Student: The target is the molybdopterin synthase sulfur carrier subunit from Marichromatium.

Target sequence: MIHVRYFASLRERIGHDEEHIELPAGVDTLGALVTHLSARGAPWREALAATPRLMMARNQTLARAETEISDGDEIGLFPPVTGG

Starting binder sequence: SKKEALKTLVKIFRSLIEKYEEDEVDREYIKKMIIQLMKELRRYPFPKEDLQEEFKSLLQSKEFKKAADDDEAFERLLSRVRKLIDELEEELQ

Predicted structure:
């Protein structure tokens, strides 16, 4: 399982601040994880798709969409800095 | 838990400060992320009340209000925030 935390406006728009999920087959990067979460539909799709420069962290370290992820990882998702 | 979320925020904050100080590309974007994280940190209870009050004071300061448009104000803000983040990390251990 992986641990996902939502910060700032993402927390507000999604409606809770964290969840544990089973890492789906074929989801092996942060970018793929975000795509997977968006595919759930509302409110994930709106919250994540409206943020073209999402800031991401893996295991308390800033990370990029290309960063590989695995079971036991903690993922932080933050909204972009624009508009705010 | 909020404590674990705060630990994550503090580590990310320090990483952003380091990236900003390395004078890398996207420095303006990193500055904006730091400002946004300052606002987010306010939403979490700090382990010591005096650190919480000092942080609230920083958010009300002239430096913070000018930070987005004045690099010198941002730099002065950053030096104060770095000291507070160091103390926060020590208290969160």
């Amino acid at each position: 399982m992986i641990h996902v935390r939502y910060f700032a406006s993402l927390r507000e728009r999604i409606g809770h601040d964290e969840e544990h999920i089973e890492l789906p087959a074929g989801v092996d990067t942060l970018g793929a994880l975000v795509t997977h979460l968006s595919a759930r539909g509302a409110p994930w799709r709106e919250a994540l798709a409206a943020t073209p420069r999402l800031m991401m962290a893996r295991n308390q370290t800033l990370a990029r969409a290309e960063t590989e992820i695995s079971d036991g990882d903690e993922i932080g998702l933050f909204p972009p800095v624009t508009g705010g | 838990s909020k404590k674990e979320a705060l630990k994550t925020l503090v580590k990310i904050f320090r990483s952003l400060i380091e990236k900003y100080e390395e004078d890398e590309v996207d420095r303006e974007y990193i500055k904006k992320m730091i400002i946004q994280l300052m606002k987010e940190l306010r939403r979490y209870p700090f382990p010591k009340e005096d650190l919480q009050e000092e942080f609230k004071s920083l958010l009300q300061s002239k430096e913070f209000k000018k930070a987005a448009d004045d690099d010198e104000a941002f730099e002065r803000l950053l030096s104060r925030v770095r000291k507070l983040i160091d103390e926060l990390e020590e208290e969160l251990q």

All the structures and rankings here are computed, by comparing how a structure prediction model scores each interface; nothing is measured. The first round makes two mutations on the binder's second helix, M33K/E40R. How does the pair rank against the starting design, our first baseline?

Tutor: Far lower, so the starting design stays the baseline. In it, the binder's Met33 packs against the target's Met55 and Val81. Glu40 forms a salt bridge with the target's Arg11, and its side chain hydrogen-bonds to the backbone of Ala8. With both mutations the model no longer places the binder confidently, so there are no new contacts to read. A likely reason is charge: Lys33 brings one to a greasy patch, and Arg40 faces Arg11 with the same sign. The round can't say which mutation matters more.

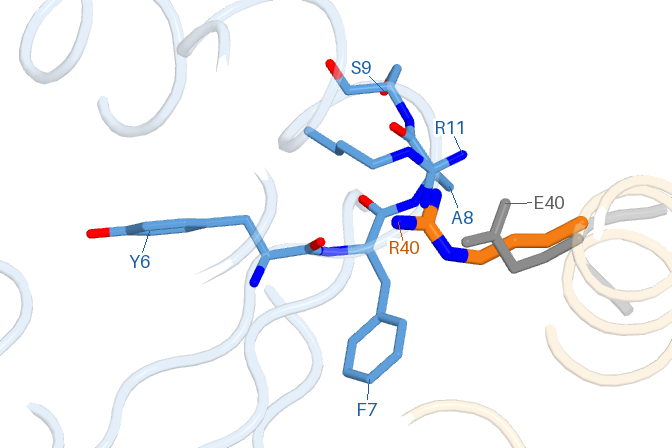
E40R laid onto the earlier design's pose, with the old side chain in gray, the new one in orange and target residues including Phe7, Ala8 and Arg11 in blue. The close-ups each come from a single predicted structure, whose polar contacts are dashed; only those that persist from model to model count as bonds in the text.

Student: Next come two mutations on the first helix, A5V/L16F. Both swap one nonpolar side chain for a larger one. Where does that land?

Tutor: Far lower again, and the baseline is unchanged. Ala5 sits at the edge of the interface, only just reaching the target's Arg5 and Phe7. Leu16 is more involved, packing on the target's Met55 and Leu62. The predicted pose falls apart with the pair in place. Since polarity hardly changes, size is the natural suspect: one or both of the larger side chains may not fit. Which one is at fault stays open.

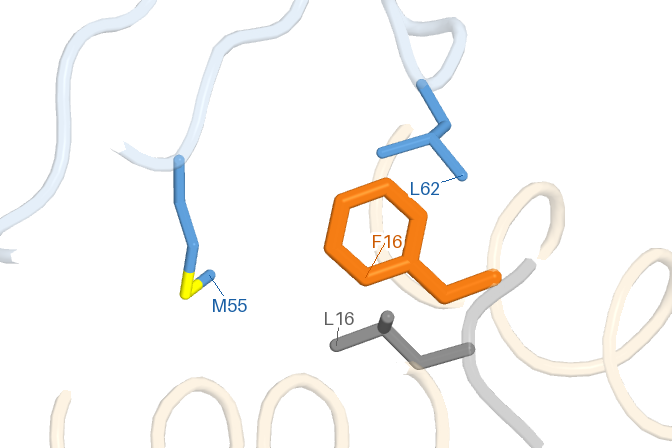
L16F, shown with the target's Met55 and Leu62.

Student: Now a single mutation at the very start of the binder: S1Y, in the loop before the first helix. Does a large aromatic residue help there?

Tutor: It ranks lower, though not drastically so, and it isn't kept. Ser1 uses its backbone, not its side chain, to hydrogen-bond to the target's Glu18. Tyr1 loses that bond and makes only slight contact with Arg5 and Glu18. Perhaps the bulky ring disturbs the way the chain end settles. Even where a side chain does no work itself, changing it can cost a backbone contact.

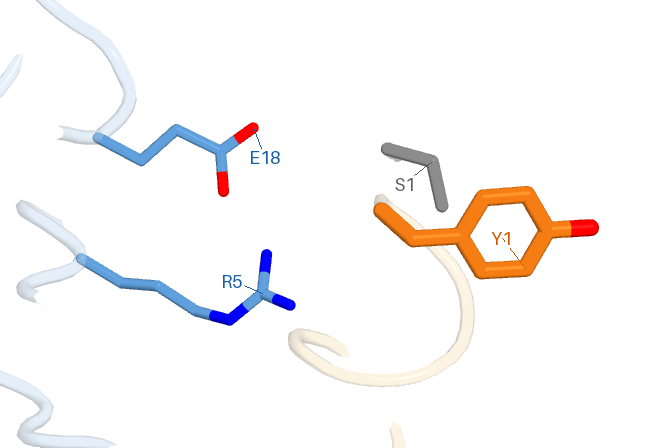
S1Y, shown with the target's Arg5 and Glu18.

Student: The next round is T8K/E40Q. One mutation adds a positive charge to the first helix, and the other removes a negative charge from the second. What happens?

Tutor: This pair ranks far lower, and the baseline stands. Thr8 packs on the target's Phe7 and Gln60 and hydrogen-bonds to Glu74. Glu40 has the partners we met before, Arg11 and Ala8. The model finds no reliable placement for the double mutant. Gln40 is close to glutamate in size but uncharged, so it can't keep the salt bridge with Arg11, which may be part of the loss. Lys8 might have been expected to suit the negative Glu74, but any such benefit doesn't rescue the pair.

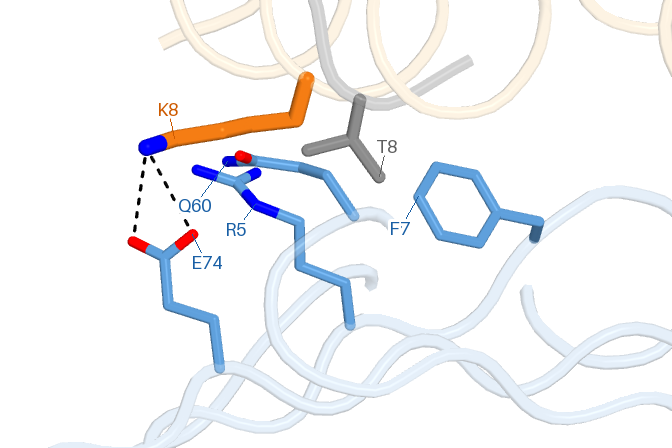
T8K, shown with the target's Arg5, Phe7, Gln60 and Glu74.

Student: Then E40K is tried alone. Does position 40 matter that much by itself?

Tutor: Yes: this one mutation ranks far lower, so glutamate stays in the baseline. It swaps a negative side chain for a positive one opposite the target's Arg11, and the confident pose disappears. Repulsion between like charges, in place of a salt bridge, is the simplest inference. Because nothing else changes, the drop belongs to position 40. It also suggests that E40R could have done much of the damage in the first round.

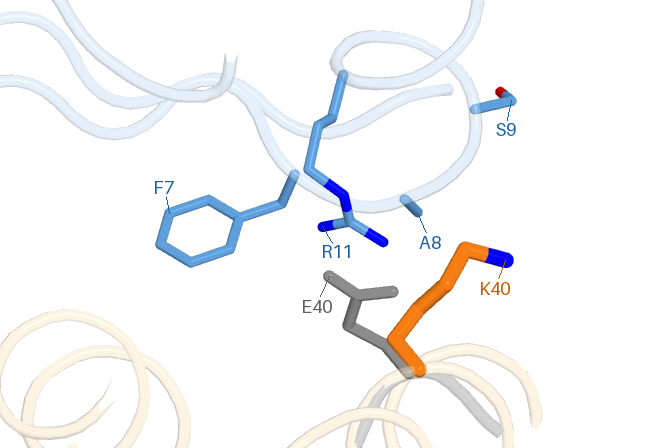
E40K laid onto the earlier design's pose, with target residues including Phe7, Ala8 and Arg11.

Student: Y29F is a subtle one, on the second helix. It removes only a hydroxyl group. Does the binder notice?

Tutor: It does, and ranks lower, so Tyr29 is retained. In the baseline, Tyr29 packs on the target's Arg53 and Val81, and its side chain hydrogen-bonds to the backbone of Arg53. Phe29 keeps the packing on Val81 but loses both contacts with Arg53. The lost hydrogen bond is a tempting explanation, but hold it loosely until another side chain has been tried here.

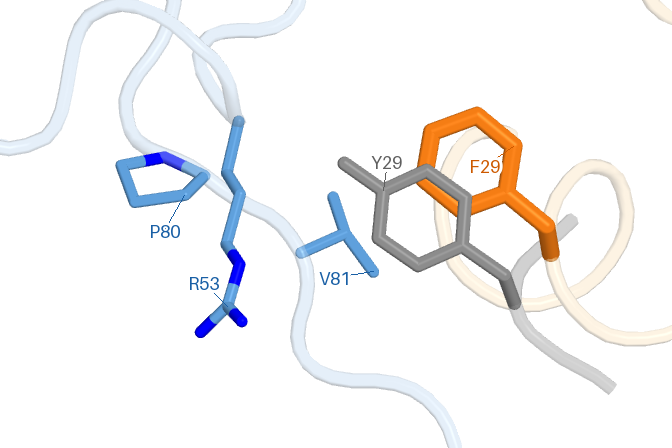
Y29F, shown with the target's Arg53, Pro80 and Val81.

Student: A5Y/K32I puts a large aromatic residue on the first helix and trades a lysine for a greasy side chain on the second. How does it rank?

Tutor: Far lower, with no change of baseline. Ala5 has only its slight contact with Arg5 and Phe7, while Lys32 packs along the target's Val81. Once both are replaced, the binder has no dependable predicted position. Tyr5 is much bulkier than alanine, so crowding is a reasonable guess, and it would agree with the earlier failure that included A5V. Neither round tests position 5 alone, though, and the effect of K32I can't be separated out.

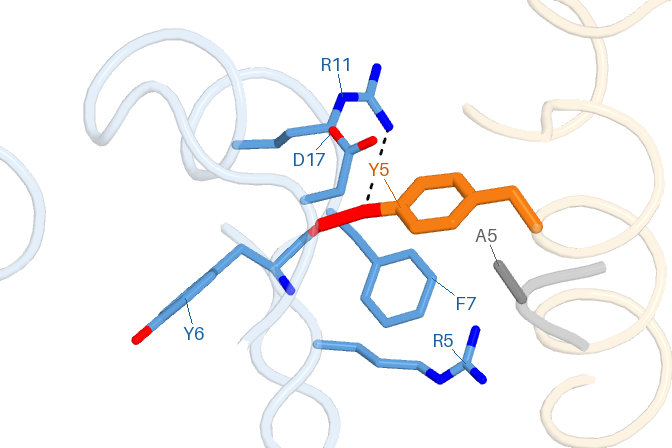
A5Y, shown with target residues including Arg5, Phe7 and Arg11.

Student: Position 8 comes back with the opposite charge in T8D/K39V. Lys39, on the second helix, has no steady contact with the target. What is the outcome?

Tutor: The pair ranks far lower, and the baseline holds. Thr8 hydrogen-bonds to the target's Glu74, so Asp8 would bring a negative charge towards another negative charge. That repulsion may well contribute to the lost pose. K39V looks less suspicious because Lys39 isn't steadily touching the target, but it was never tested separately, so it can't be cleared.

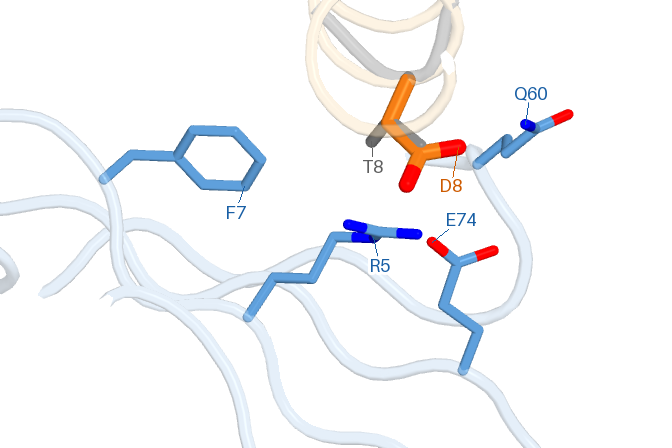
T8D laid onto the earlier design's pose, with the target's Arg5, Phe7, Gln60 and Glu74.

Student: Here is the second look at position 29: Y29Q. It replaces the aromatic ring with a smaller polar side chain. Better or worse than Tyr29?

Tutor: Neither; it ranks level with the baseline, which therefore keeps its tyrosine. That is surprising, because Gln29 loses the hydrogen bond and the packing on Arg53, and hardly touches Val81. Phe29 kept more contact yet ranked lower. So the lost hydrogen bond can't by itself account for the Y29F result, and the contacts don't explain the difference between the two. Position 29 seems to tolerate some changes, but not in a way we can read from its neighbors.

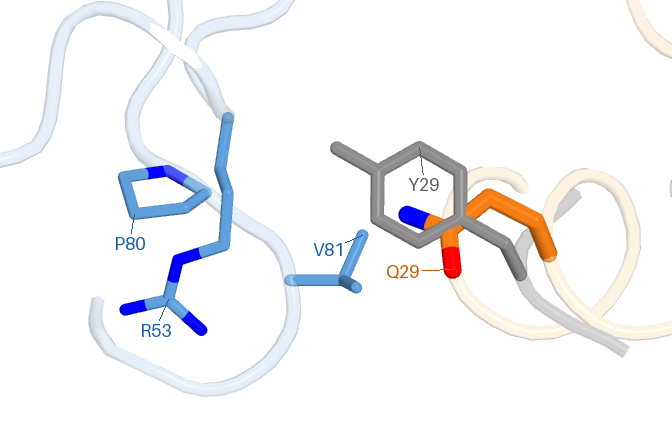
Y29Q, shown with the target's Arg53, Pro80 and Val81.

Student: I12Y/E40K pairs a new mutation in the middle of the first helix with one we have already seen. What does the combination do?

Tutor: It ranks far lower and is dropped. Ile12 is a central residue, packing on the target's Ala57, Gln60, Thr61, Leu62 and Phe78. Tyrosine is larger and might not fit there, but this round can't show it. E40K alone was already enough to lose the confident pose, so I12Y remains effectively untested.

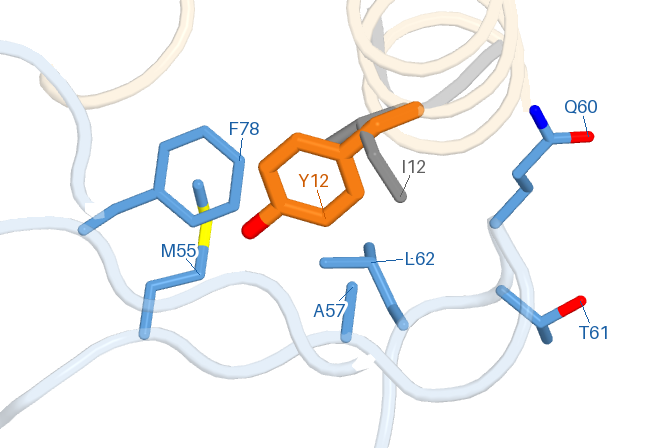
I12Y laid onto the earlier design's pose, with target residues including Ala57, Gln60, Leu62 and Phe78.

Student: S15N/Q36S changes one polar residue on each helix. Does either the longer Asn15 or the shorter Ser36 make itself felt?

Tutor: Not in the ranking, which is about the same as the baseline's, so neither mutation is carried forward. The contacts do shift. Ser15 packs on the target's Leu62; Asn15 packs on Thr61, and its side chain hydrogen-bonds to the backbone of Leu62. Gln36 lightly touches Pro79, Pro80 and Val81, whereas Ser36 grazes only Val81. Perhaps a gain at 15 offsets a loss at 36, but the pair alone can't prove it.

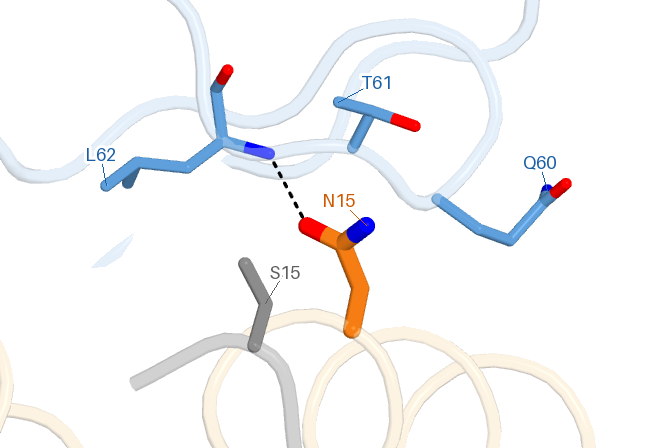
S15N, shown with the target's Gln60, Thr61 and Leu62.

Student: L9R is a single mutation on the first helix, from a greasy side chain to a long, charged one. Can the target accommodate it?

Tutor: Not according to the prediction: it ranks far lower, and Leu9 stays. Leu9 packs on two aromatic residues of the target, Phe7 and Phe78. With arginine there, the pose is no longer confident. A charged side chain is probably a poor match for that nonpolar surface. This time the effect clearly belongs to one position.

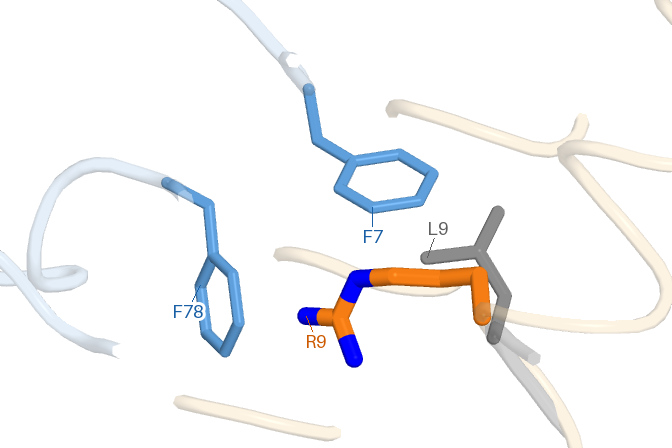
L9R, shown with the target's Phe7 and Phe78.

Student: R43Y is near the end of the second helix, one turn after Glu40. What does replacing this arginine do?

Tutor: It ranks higher, and R43Y becomes part of the new baseline. Arg43 sits close to the target's Arg11, positive beside positive. Tyr43 packs on Arg11 instead. Removing the repulsion, and offering an aromatic ring to the arginine, plausibly explains the gain. Elsewhere, Leu37 now also packs on Met55 and the binder's Tyr44 reaches Phe7, while Thr8 gives up its packing on Phe7.

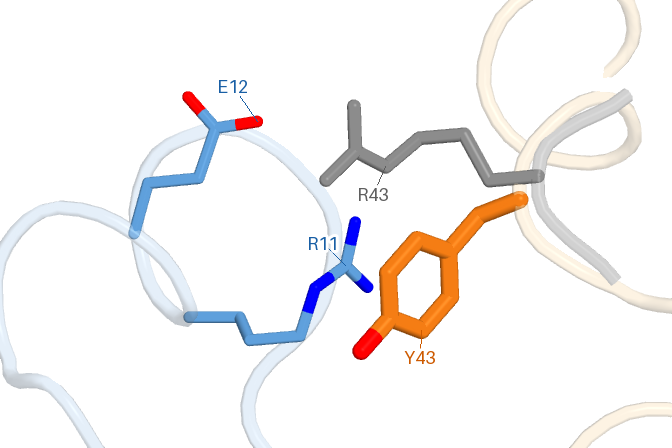
R43Y, shown with the target's Arg11 and Glu12.

Student: On that baseline, T8S/K11G trims two side chains on the first helix. Does the binder suffer for having less to offer?

Tutor: No, it ranks higher, and both mutations are carried forward. Thr8 was hydrogen-bonding to Gln60 and Glu74 and packing on Gln60; Ser8 keeps only the bond to Glu74. Lys11 packed on Gln60, which Gly11 scarcely reaches. Nearby, Met33 gains packing on Leu62 as Ile12 loses it. Contacts are mostly given up here, so they don't explain the improvement, and we can't divide it between the two mutations.

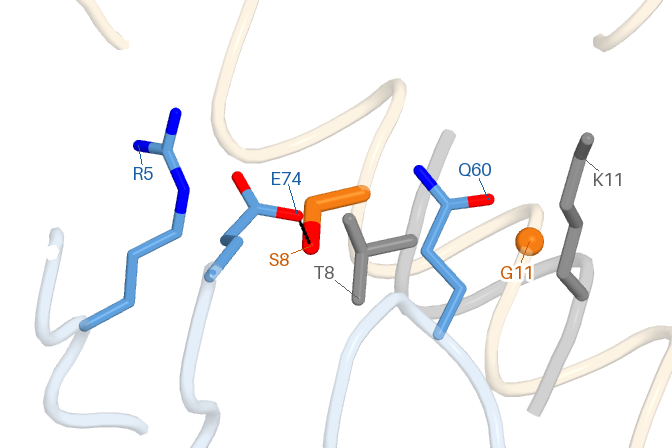
T8S and K11G, shown with the target's Arg5, Gln60 and Glu74.

Student: S15N returns, this time with methionine at the other position: S15N/Q36M. Is this pair any different from S15N/Q36S?

Tutor: It is: this one ranks higher and sets the new baseline. Asn15 again packs on Thr61 and hydrogen-bonds to the backbone of Leu62. The contrast is at 36, where Gln36 only skimmed the target, while Met36 packs on Phe78, Pro79 and Val81. A flexible, nonpolar side chain suits that nonpolar patch. Serine at 36 brought no gain alongside the same Asn15, which points towards methionine, but the two rounds started from different baselines, so credit stays shared.

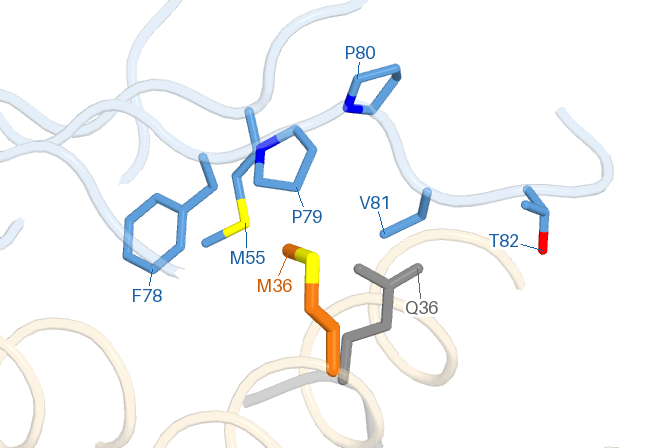
Q36M, shown with target residues including Phe78, Pro79 and Val81.

Student: N15Y/Y43H revisits two positions that have already changed. Can tyrosine at 15 and histidine at 43 do better still?

Tutor: They rank far lower, so Asn15 and Tyr43 remain. Asn15 has its packing on Thr61 and its hydrogen bond to Leu62, and Tyr43 has its packing on Arg11. The double mutant has no trustworthy pose. Tyr15 is much larger and can't be assumed to replace the asparagine's contacts, so size may be a factor. How much His43 contributes is unknown.

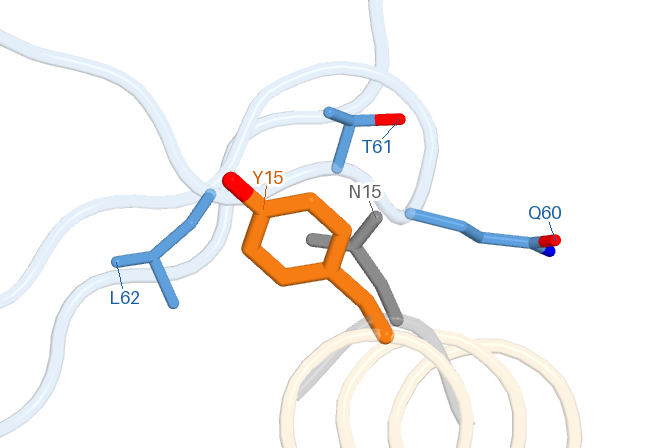
N15Y, shown with the target's Gln60, Thr61 and Leu62.

Student: So which design ends up as the overall best?

Tutor: The one carrying T8S/K11G/S15N/Q36M/R43Y. It ranks far higher than the starting design, and its interface is predicted with confidence, though whether it really binds is unknown.

Final binder sequence: SKKEALKSLVGIFRNLIEKYEEDEVDREYIKKMIIMLMKELRYYPFPKEDLQEEFKSLLQSKEFKKAADDDEAFERLLSRVRKLIDELEEELQ

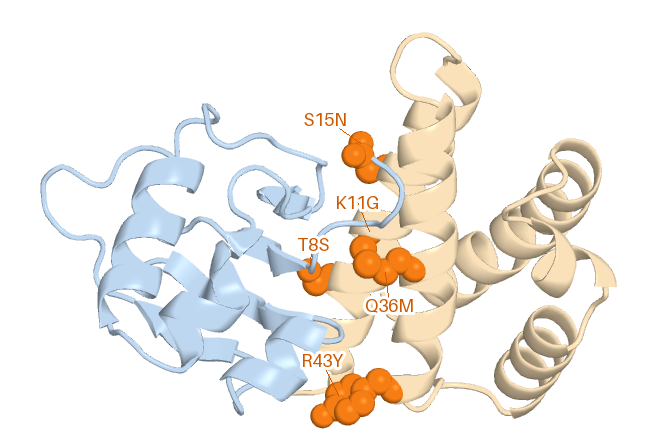
The whole final complex, with the target in pale blue, the binder in pale orange and the side chains that differ from the start as orange spheres.

Student: What, then, does this target want from a binder?

Tutor: The predictions favor a nonpolar core across both helices. Leu9, Ile12, Leu16, Met33, Met36 and Leu37 face a surface that includes the target's Phe7, Met55, Ala57, Leu62, Phe78 and Val81. Only Leu9 has a clean test, and there a charge is strongly disfavored. The failures involving L16F and M33K agree with keeping positions 16 and 33 nonpolar and well sized, but each came with a partner mutation.

Next to that core, position 40 wants a negative side chain for Arg11; lysine alone is enough to lose the pose. Position 43, near the same arginine, favors tyrosine over another positive charge. Along the first helix, small polar residues do well: serine at 8, facing Glu74, and asparagine at 15, beside Thr61 and Leu62, though both gains were shared with other mutations. At position 1, the predictions favor keeping serine and its backbone bond to Glu18. What to avoid, then, is charge in the greasy core, positive charge facing Arg11 and, more tentatively, bulk at positions 5 and 15. Position 29 remains a puzzle: glutamine matches tyrosine there, phenylalanine doesn't, and the contacts don't say why.